# Editing a nanobody against a fungal epoxide hydrolase

The target is an epoxide hydrolase from the Marasmiaceae family of fungi, possibly just one domain of the protein.

Target sequence: MTTTAERDALISVLCQSWHWDSNDEHMIIFEAGGTGQLISRAEMNVWIASQFIWKALDSTSAPVSRNQLCIEMQLTETRVPPWDSPSFTGRINEQVLTREAFVPKLYVITLERGTFLTSLDTQYKHKGGPEYSFQMTFDRSPYPPREEWREPEGGPETLKIWEKKTFCAGKIEGGEKKSWFKNLFQ

The binder is a 123-residue nanobody with three recognition loops, CDR1 to CDR3.

Starting sequence: QVQLVESGGGLVQAGGSLRLSCAASGFIFGLAALGWYRQAPGKEREFVAAILSGGDDTYYADSVKGRFTISRDNAKNTVYLQMNSLKPEDTAVYYCAVVDLSSRDPSKYKYYWGQGTQVTVSS

Predicted starting complex, target first:
Amino acid sequence: MTTTAERDALISVLCQSWHWDSNDEHMIIFEAGGTGQLISRAEMNVWIASQFIWKALDSTSAPVSRNQLCIEMQLTETRVPPWDSPSFTGRINEQVLTREAFVPKLYVITLERGTFLTSLDTQYKHKGGPEYSFQMTFDRSPYPPREEWREPEGGPETLKIWEKKTFCAGKIEGGEKKSWFKNLFQ
Amino acid sequence: QVQLVESGGGLVQAGGSLRLSCAASGFIFGLAALGWYRQAPGKEREFVAAILSGGDDTYYADSVKGRFTISRDNAKNTVYLQMNSLKPEDTAVYYCAVVDLSSRDPSKYKYYWGQGTQVTVSS
Repeated sequence: MTTTAERDALISVLCQSWHWDSNDEHMIIFEAGGTGQLISRAEMNVWIASQFIWKALDSTSAPVSRNQLCIEMQLTETRVPPWDSPSFTGRINEQVLTREAFVPKLYVITLERGTFLTSLDTQYKHKGGPEYSFQMTFDRSPYPPREEWREPEGGPETLKIWEKKTFCAGKIEGGEKKSWFKNLFQ
Repeated sequence: QVQLVESGGGLVQAGGSLRLSCAASGFIFGLAALGWYRQAPGKEREFVAAILSGGDDTYYADSVKGRFTISRDNAKNTVYLQMNSLKPEDTAVYYCAVVDLSSRDPSKYKYYWGQGTQVTVSS
């Protein structure tokens, strides 16, 4: 059973910016006040730029290990900057997603400390890519599944947006990389 | 309350093998670094090997590299040290160590040690 202090530590780790790639195309941000941002874009296209609301649930909703949280997360139609500008005319959020994408959903997320590449760099075996000290894995993607897209063909299908469920945070700067690990075990 | 319990030590002939285990509890295993240290009589405690959560991040002291393998089983909350090709100079008390990395702030890292298990390598 996770203690209150352990749960608070997990929530503190959760509340940062999480990256599926190193170019901020597919990312999720949790904020301590119960909001966050979910983004999916590529080059000139943006499909999702949604403010979401979330809360951590007590363990009665799902059995979780000590490094897991059960959360409720609900996407909203509210656009996050810079896509909230009146001059932005692209179709995003509710214009590309069905109403089912905006109902509350339950997730189990796993948090780990280590040295990680982004999911994109792992897929392409880019061993020289940026490294991160935290990894978060959802039991299912926080991006709406294929059936909750109005027109999933094209970009969303090609990018497999609804399959993205592993994110990293806490970028390790070059000079800290080896001294950080050595200092832990001096 | 953090608890670290080592087992698997003993007497072994040079060239032999031993596997140490450390059963660990009282912290978030996936948000920790785990390792082994050793201390021979009259000598300072010496780093042996460490493993980080996630990926395959491991570190070894030069004196054991290629002979020792550290691993972990998150489901059993256990870290292992497989020691092969043992030498008399490997004789020491081996300590399991944990660094609790559940904080982003290094000043809040918490270090824990086991009571140790004796490994004796005879010639």

The site on the target includes an N-terminal helix, the stretch from Leu111 to Phe116, and a hydrophobic C-terminal helix bearing Trp180, Phe181, Leu184 and Phe185. Both chains are numbered sequentially, without an antibody numbering scheme.

All structures and changes in binding here are computed, and none is measured. Each trial edits the best design so far and is compared with it.

## Trial 1

What happens with Phe27Leu in CDR1 and Ser53Arg in CDR2? The variant is predicted to bind far worse, and the starting design stays. Phe27 grazes the target's Glu6 and Arg66, while Ser53 hydrogen-bonds to the backbone of its Arg113. After the edits, no reliable pose emerges. A new arginine near Arg113 could be repelled, but either edit may be responsible.

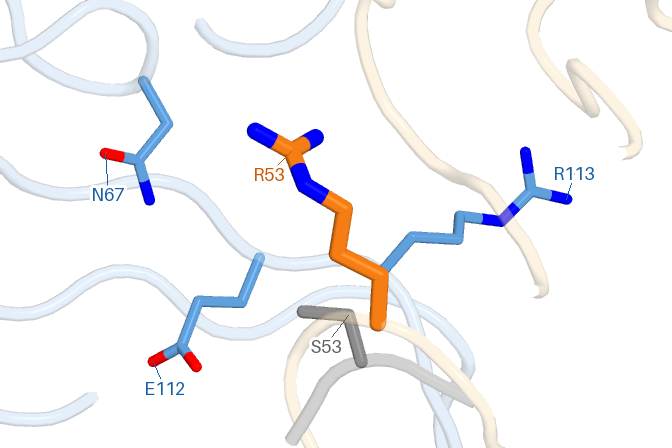
Ser53Arg, laid onto the earlier pose, near target Asn67, Glu112 and Arg113, with the old side chain gray, the new one orange and target residues blue. In every panel, a dashed line is a polar contact in that particular model; only those that persist from model to model count as bonds in the text.

## Trial 2

How do Ile28Trp and Leu31Val fare in CDR1? The calculation strongly disfavors the pair, so it is dropped. Ile28 rests on the target's Glu6, Leu10 and Asn67, and Leu31 lies along its Leu111, Glu112 and Arg113. The variant cannot be placed with confidence. Tryptophan may crowd the first patch, or valine may fall short of the second.

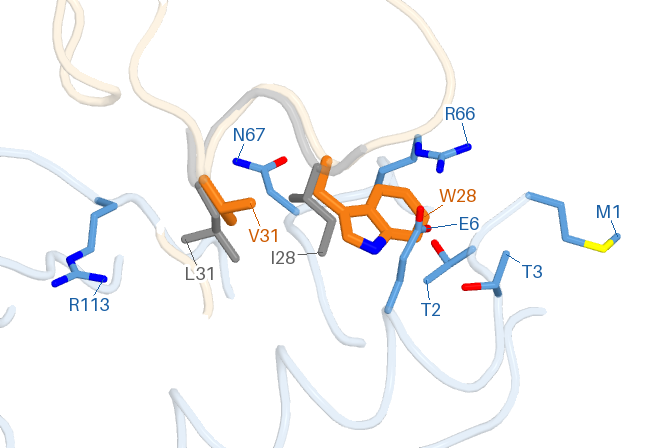
Ile28Trp and Leu31Val, laid onto the earlier pose, near target Glu6, Arg66, Asn67 and Arg113.

## Trial 3

What about Val99Leu and Leu101Glu in CDR3? This is expected to be a much weaker binder and is set aside. Val99 touches the target's Phe185. Leu101 packs against its Arg113 and Leu184, and hydrogen-bonds to Arg113 through its own backbone. With both replaced, the pose becomes uncertain. Glutamate might pair with arginine, but burying a charge beside Leu184 is probably costly, and the larger residue at 99 may also contribute.

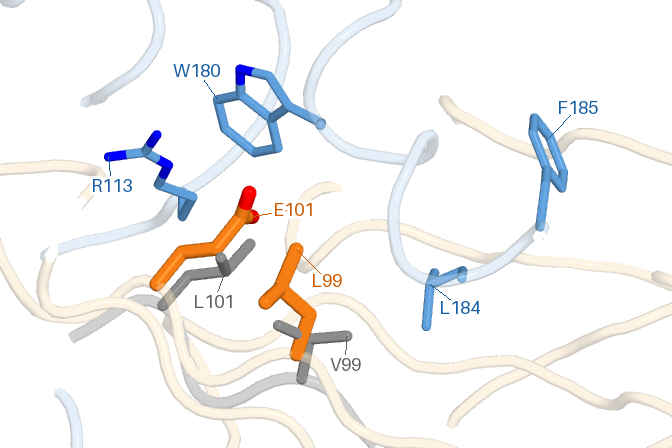
Val99Leu and Leu101Glu with target Arg113, Trp180, Leu184 and Phe185.

## Trial 4

What does Tyr111Lys do at the end of CDR3? It is predicted to bind better and becomes the best design so far. Lysine keeps tyrosine's hydrogen bond to the backbone of the target's Leu184, and the binder's Val99 gains contact with that same leucine. A positive, flexible side chain plausibly suits the exposed carbonyls at a helix's C-terminal end.

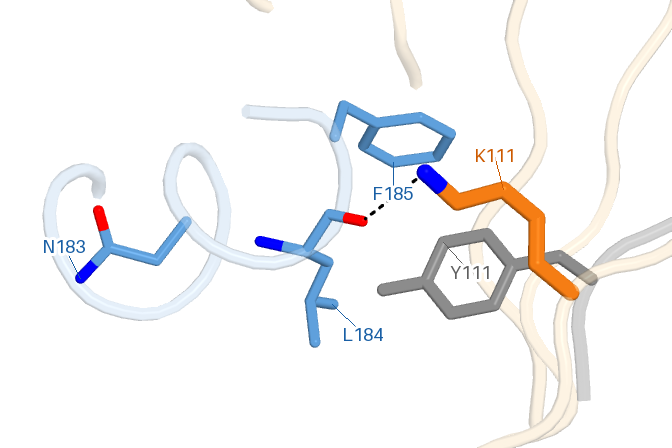
Tyr111Lys with target Asn183, Leu184 and Phe185.

## Trial 5

Where does Arg104Val, also in CDR3, lead? The calculation favors it, and it is carried forward with Lys111. Arginine lies against the target's Val13, Gln16 and Phe134, and valine keeps the last two. A compact hydrophobic group may cover this partly nonpolar patch at less cost than a long, charged one.

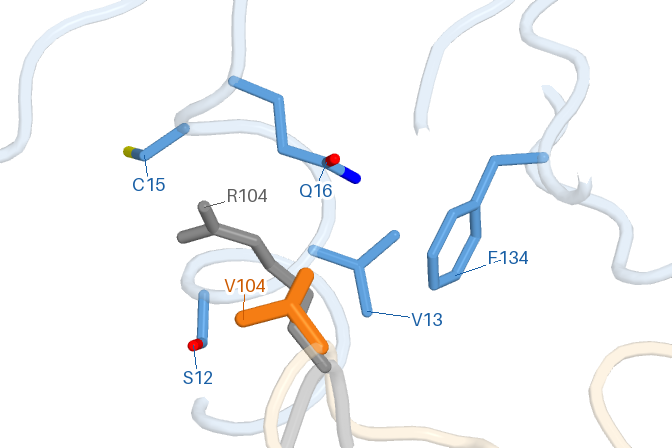
Arg104Val with target Val13, Gln16 and Phe134.

## Trial 6

Do Ser53Met in CDR2 and Ser103Thr in CDR3 make a difference? Predicted binding is about the same, and neither is kept. In the best design so far, Ser53 only brushes the target's Arg113, as does methionine. Residue 103 hydrogen-bonds to Arg113 through its own backbone, which threonine does just as serine did.

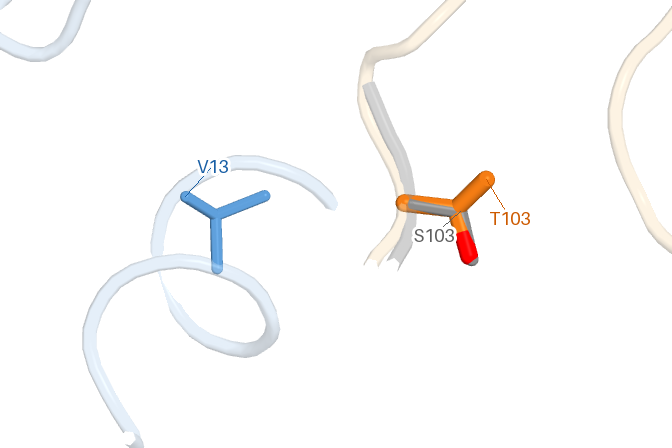
Ser103Thr beside target Val13.

## Trial 7

What follows from Asp57Val in CDR2? A much weaker binder is expected, so aspartate stays. Asp57 hydrogen-bonds to both the backbone and side chain of the target's Thr115, and packs against Thr115 and Phe181. Valine retains only the Phe181 contact. Its side chain cannot form hydrogen bonds, which likely leaves Thr115 without a polar partner.

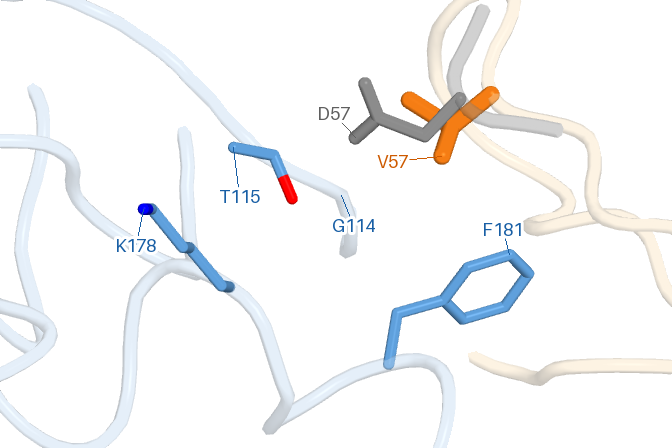
Asp57Val with target Gly114, Thr115, Lys178 and Phe181.

## Trial 8

How does Leu101Phe play out in CDR3? It is heavily disfavored by the calculation and is discarded. Leu101 now nestles among the target's Arg113, Trp180 and Leu184, with its backbone bonded to Arg113. Phenylalanine yields no dependable pose. Since it too is hydrophobic, the likely trouble is fitting a rigid ring into this space.

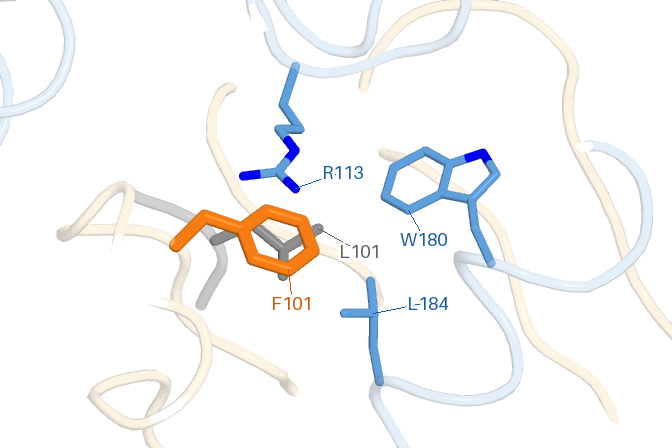
Leu101Phe with target Arg113, Trp180 and Leu184.

## Trial 9

And Ser103Glu, two residues along? The variant is predicted to bind worse, so serine remains. The binder's backbone hydrogen bond to the target's Arg113 survives, so the contacts do not explain the loss. Given that threonine is tolerated, glutamate's length or charge may be unwelcome.

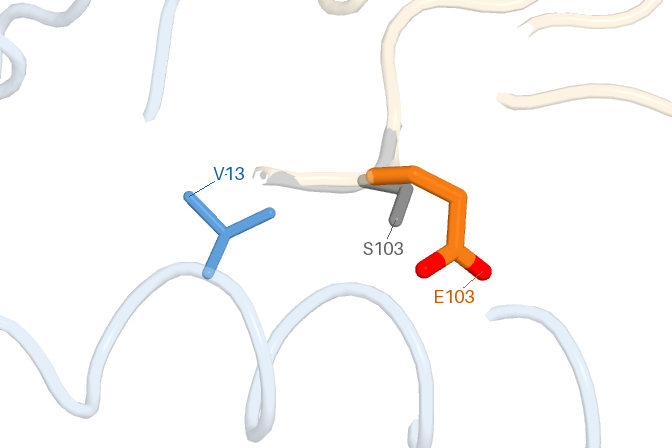
Ser103Glu beside target Val13.

## Trial 10

What comes of Leu34Ile and Gly35Pro at the end of CDR1? Predicted binding is far worse, and both are dropped. The original residues each skim the target's Phe185. Proline now packs against it, while isoleucine makes no lasting contact. Elsewhere, the binder's Tyr59 loses target Lys182, Val99 loses Leu184, and Lys111 shifts its hydrogen bond from the backbone of Leu184 to that of Gln186. Proline may distort the binder's strand, though its effect is not isolated.

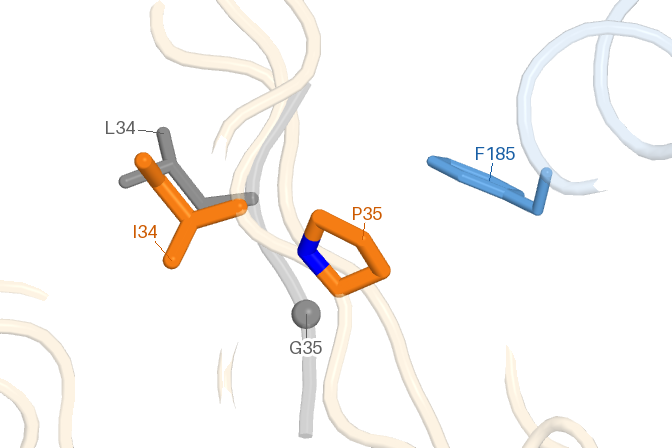
Leu34Ile and Gly35Pro with target Phe185.

## Trial 11

What is the effect of Leu101Tyr? The calculation disfavors it by a wide margin, and leucine stays. Leucine's seat among the target's Arg113, Trp180 and Leu184 gives way to an uncertain pose. With phenylalanine and the glutamate-containing pair faring similarly, this spot appears to need both leucine's shape and its nonpolar character.

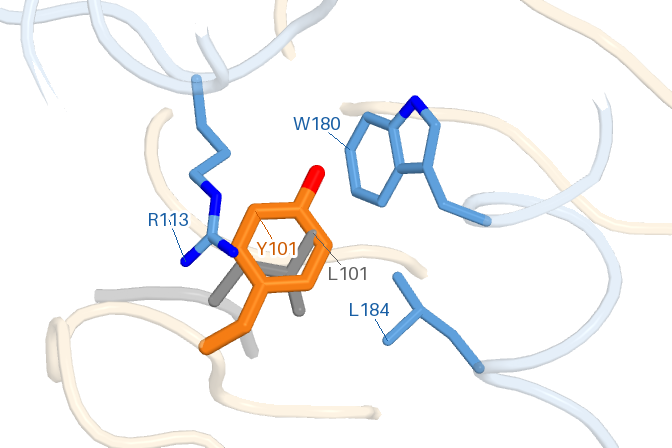
Leu101Tyr with target Arg113, Trp180 and Leu184.

## Trial 12

Does Gly30Asp in CDR1 change anything? The calculation shows no clear preference, and glycine is retained. Aspartate preserves the backbone-to-backbone hydrogen bond with the target's Arg113 and adds a contact with Asn67. There seems to be room for a side chain here, without an evident reward for this one.

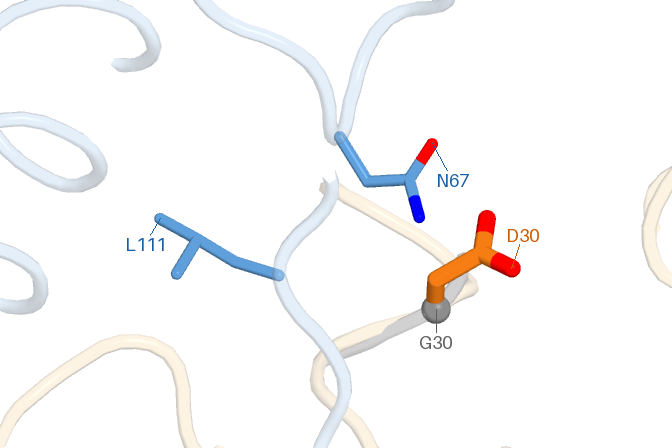
Gly30Asp with target Asn67 and Leu111.

## Trial 13

How does Phe27Tyr, a single added hydroxyl in CDR1, turn out? It is expected to be a far weaker binder and is not kept. Phe27 hardly meets the target's Glu6 and Arg66, yet tyrosine leaves no trustworthy pose. Such light contacts cannot explain this. Phenylalanine may support the loop's shape, which would also fit the outcome of the pair containing Phe27Leu.

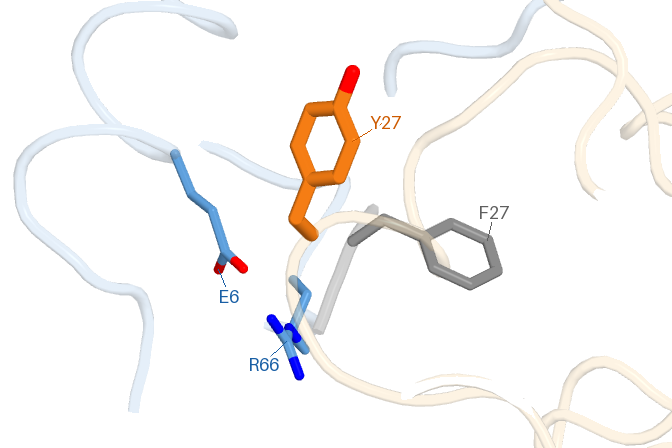
Phe27Tyr, laid onto the earlier pose, near target Glu6 and Arg66.

## Trial 14

What do Gly55Met in CDR2 and Ser103Gln in CDR3 do together? They are predicted to bind worse and are left behind. Gly55 lightly touches the target's Glu112, Arg113 and Phe116, whereas methionine finds no stable contact. Gln103 keeps its backbone bond to Arg113, but the binder's Gly54 loses its own. The binder's Lys111 gains contact with target Phe185 and a hydrogen bond to the Gln186 backbone. Methionine may displace CDR2, or glutamine may be too long.

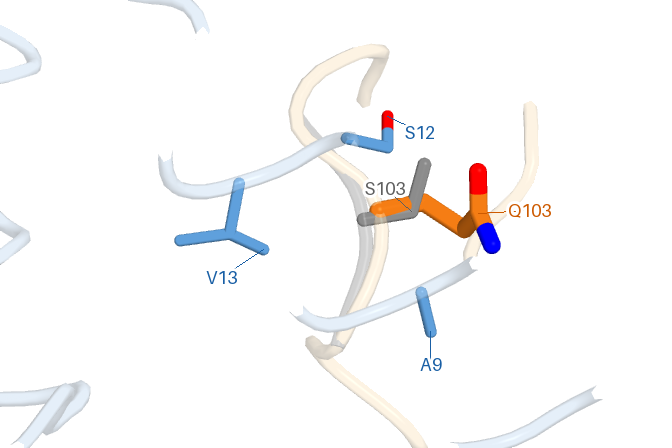
Ser103Gln with target Ala9, Ser12 and Val13.

## Trial 15

What happens when CDR2 receives Leu52Ile and Gly55Ser? The result is expected to be a stronger binder and becomes the best design so far. Isoleucine keeps leucine's contacts with the target's Gly114, Trp180 and Phe181 and adds Arg113. Serine packs against Gly114 and hydrogen-bonds to the Thr115 backbone. The binder's Asp57 gives up its bond to that backbone, and Tyr59 leaves Phe181. Closer packing and a new partner for Thr115 could both help, but their shares are unknown.

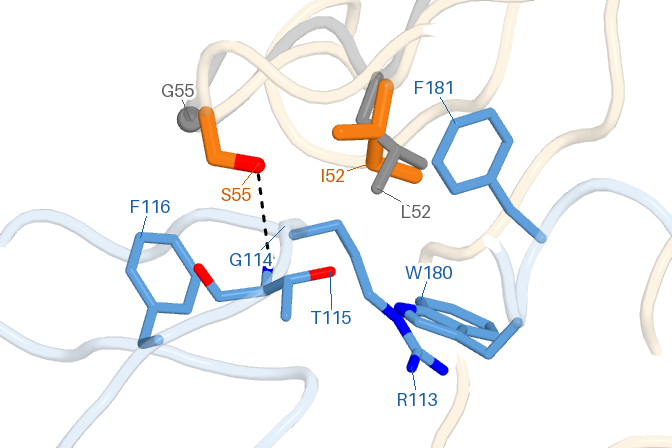
Leu52Ile and Gly55Ser with target Arg113, Gly114, Thr115, Trp180 and Phe181.

## Trial 16

What if Ile52Leu restores leucine while Gly54Ser alters the same loop? The pair is strongly disfavored by the calculation, so Ile52 and Gly54 stay. Leucine loses contact with the target's Arg113, and the binder's Tyr59 regains Phe181. Ser54 keeps glycine's backbone bond to Arg113 and also touches Glu112. These small shifts hardly explain so large a drop. The turn may need glycine's flexibility, but the reversal at 52 may matter too.

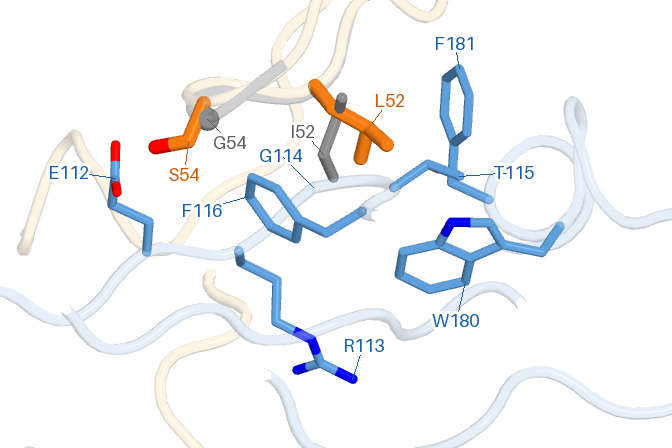
Ile52Leu and Gly54Ser with target Glu112, Arg113, Gly114, Trp180 and Phe181.

## Trial 17

How does Ile51Lys fare in CDR2? It is predicted to bind worse and is dropped. Both side chains make only glancing contact with the target's Phe181, and the binder's Ser55 gains contact with Phe116. The interface offers no clear explanation. This isoleucine usually points into a nanobody's core, where a charge could unsettle the loop.

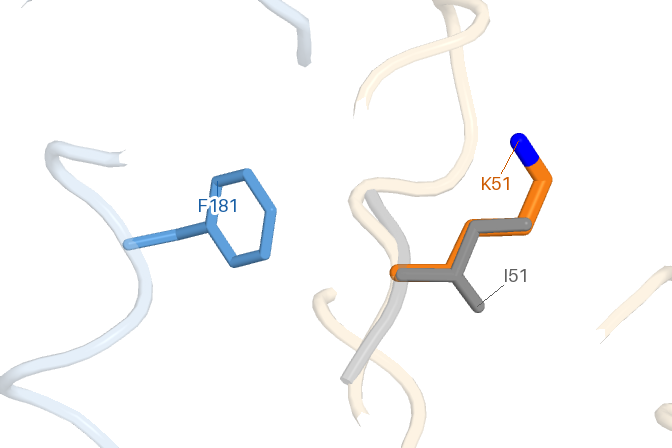
Ile51Lys beside target Phe181.

## What this target wants

The best design overall comes from trial 15 and carries Leu52Ile, Gly55Ser, Arg104Val and Tyr111Lys. It is predicted to bind far better than the start, with a confidently modelled interface.

Final sequence: QVQLVESGGGLVQAGGSLRLSCAASGFIFGLAALGWYRQAPGKEREFVAAIISGSDDTYYADSVKGRFTISRDNAKNTVYLQMNSLKPEDTAVYYCAVVDLSSVDPSKYKKYWGQGTQVTVSS

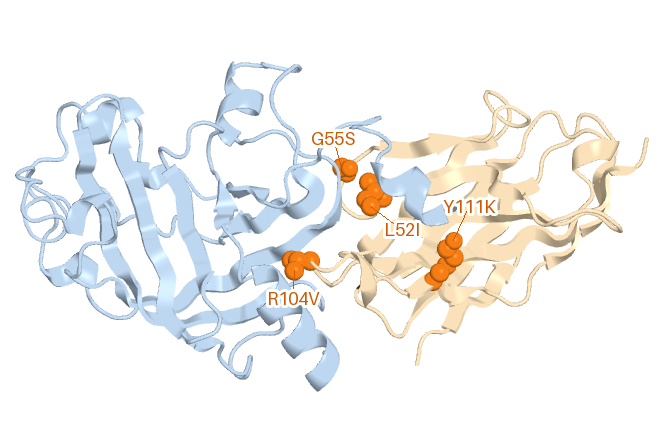
The final complex, with the target pale blue, the binder pale orange and the side chains that differ from the start as orange spheres.

The predictions favor hydrophobic cover for the target's C-terminal helix. The binder's Ala33, Tyr37, Phe47, Ala50 and Val99 surround Phe185, Ile52 meets Trp180 and Phe181, and Leu101 lies against Leu184. Lysine at binder position 111 is preferred to tyrosine for bonding to that helix's end.

The target's Arg113 is the polar hub, hydrogen-bonded by Tyr109 and the backbones of binder residues 30, 54, 101 and 103. The predictions also favor a polar partner for its Thr115, first Asp57 and finally Ser55. Nearer the N-terminal helix, the binder's Ile28 packs against Leu10, and compact Val104 is preferred to arginine against Gln16 and Phe134.

In the binder, the calculations argue against aromatic rings at 101, valine at 57, glutamate at 103, lysine at 51 and tyrosine at 27. The disfavored pairs also advise caution at 28, 31, 34, 35, 54 and 99, and with bulk at 55, although none of those edits is tested alone.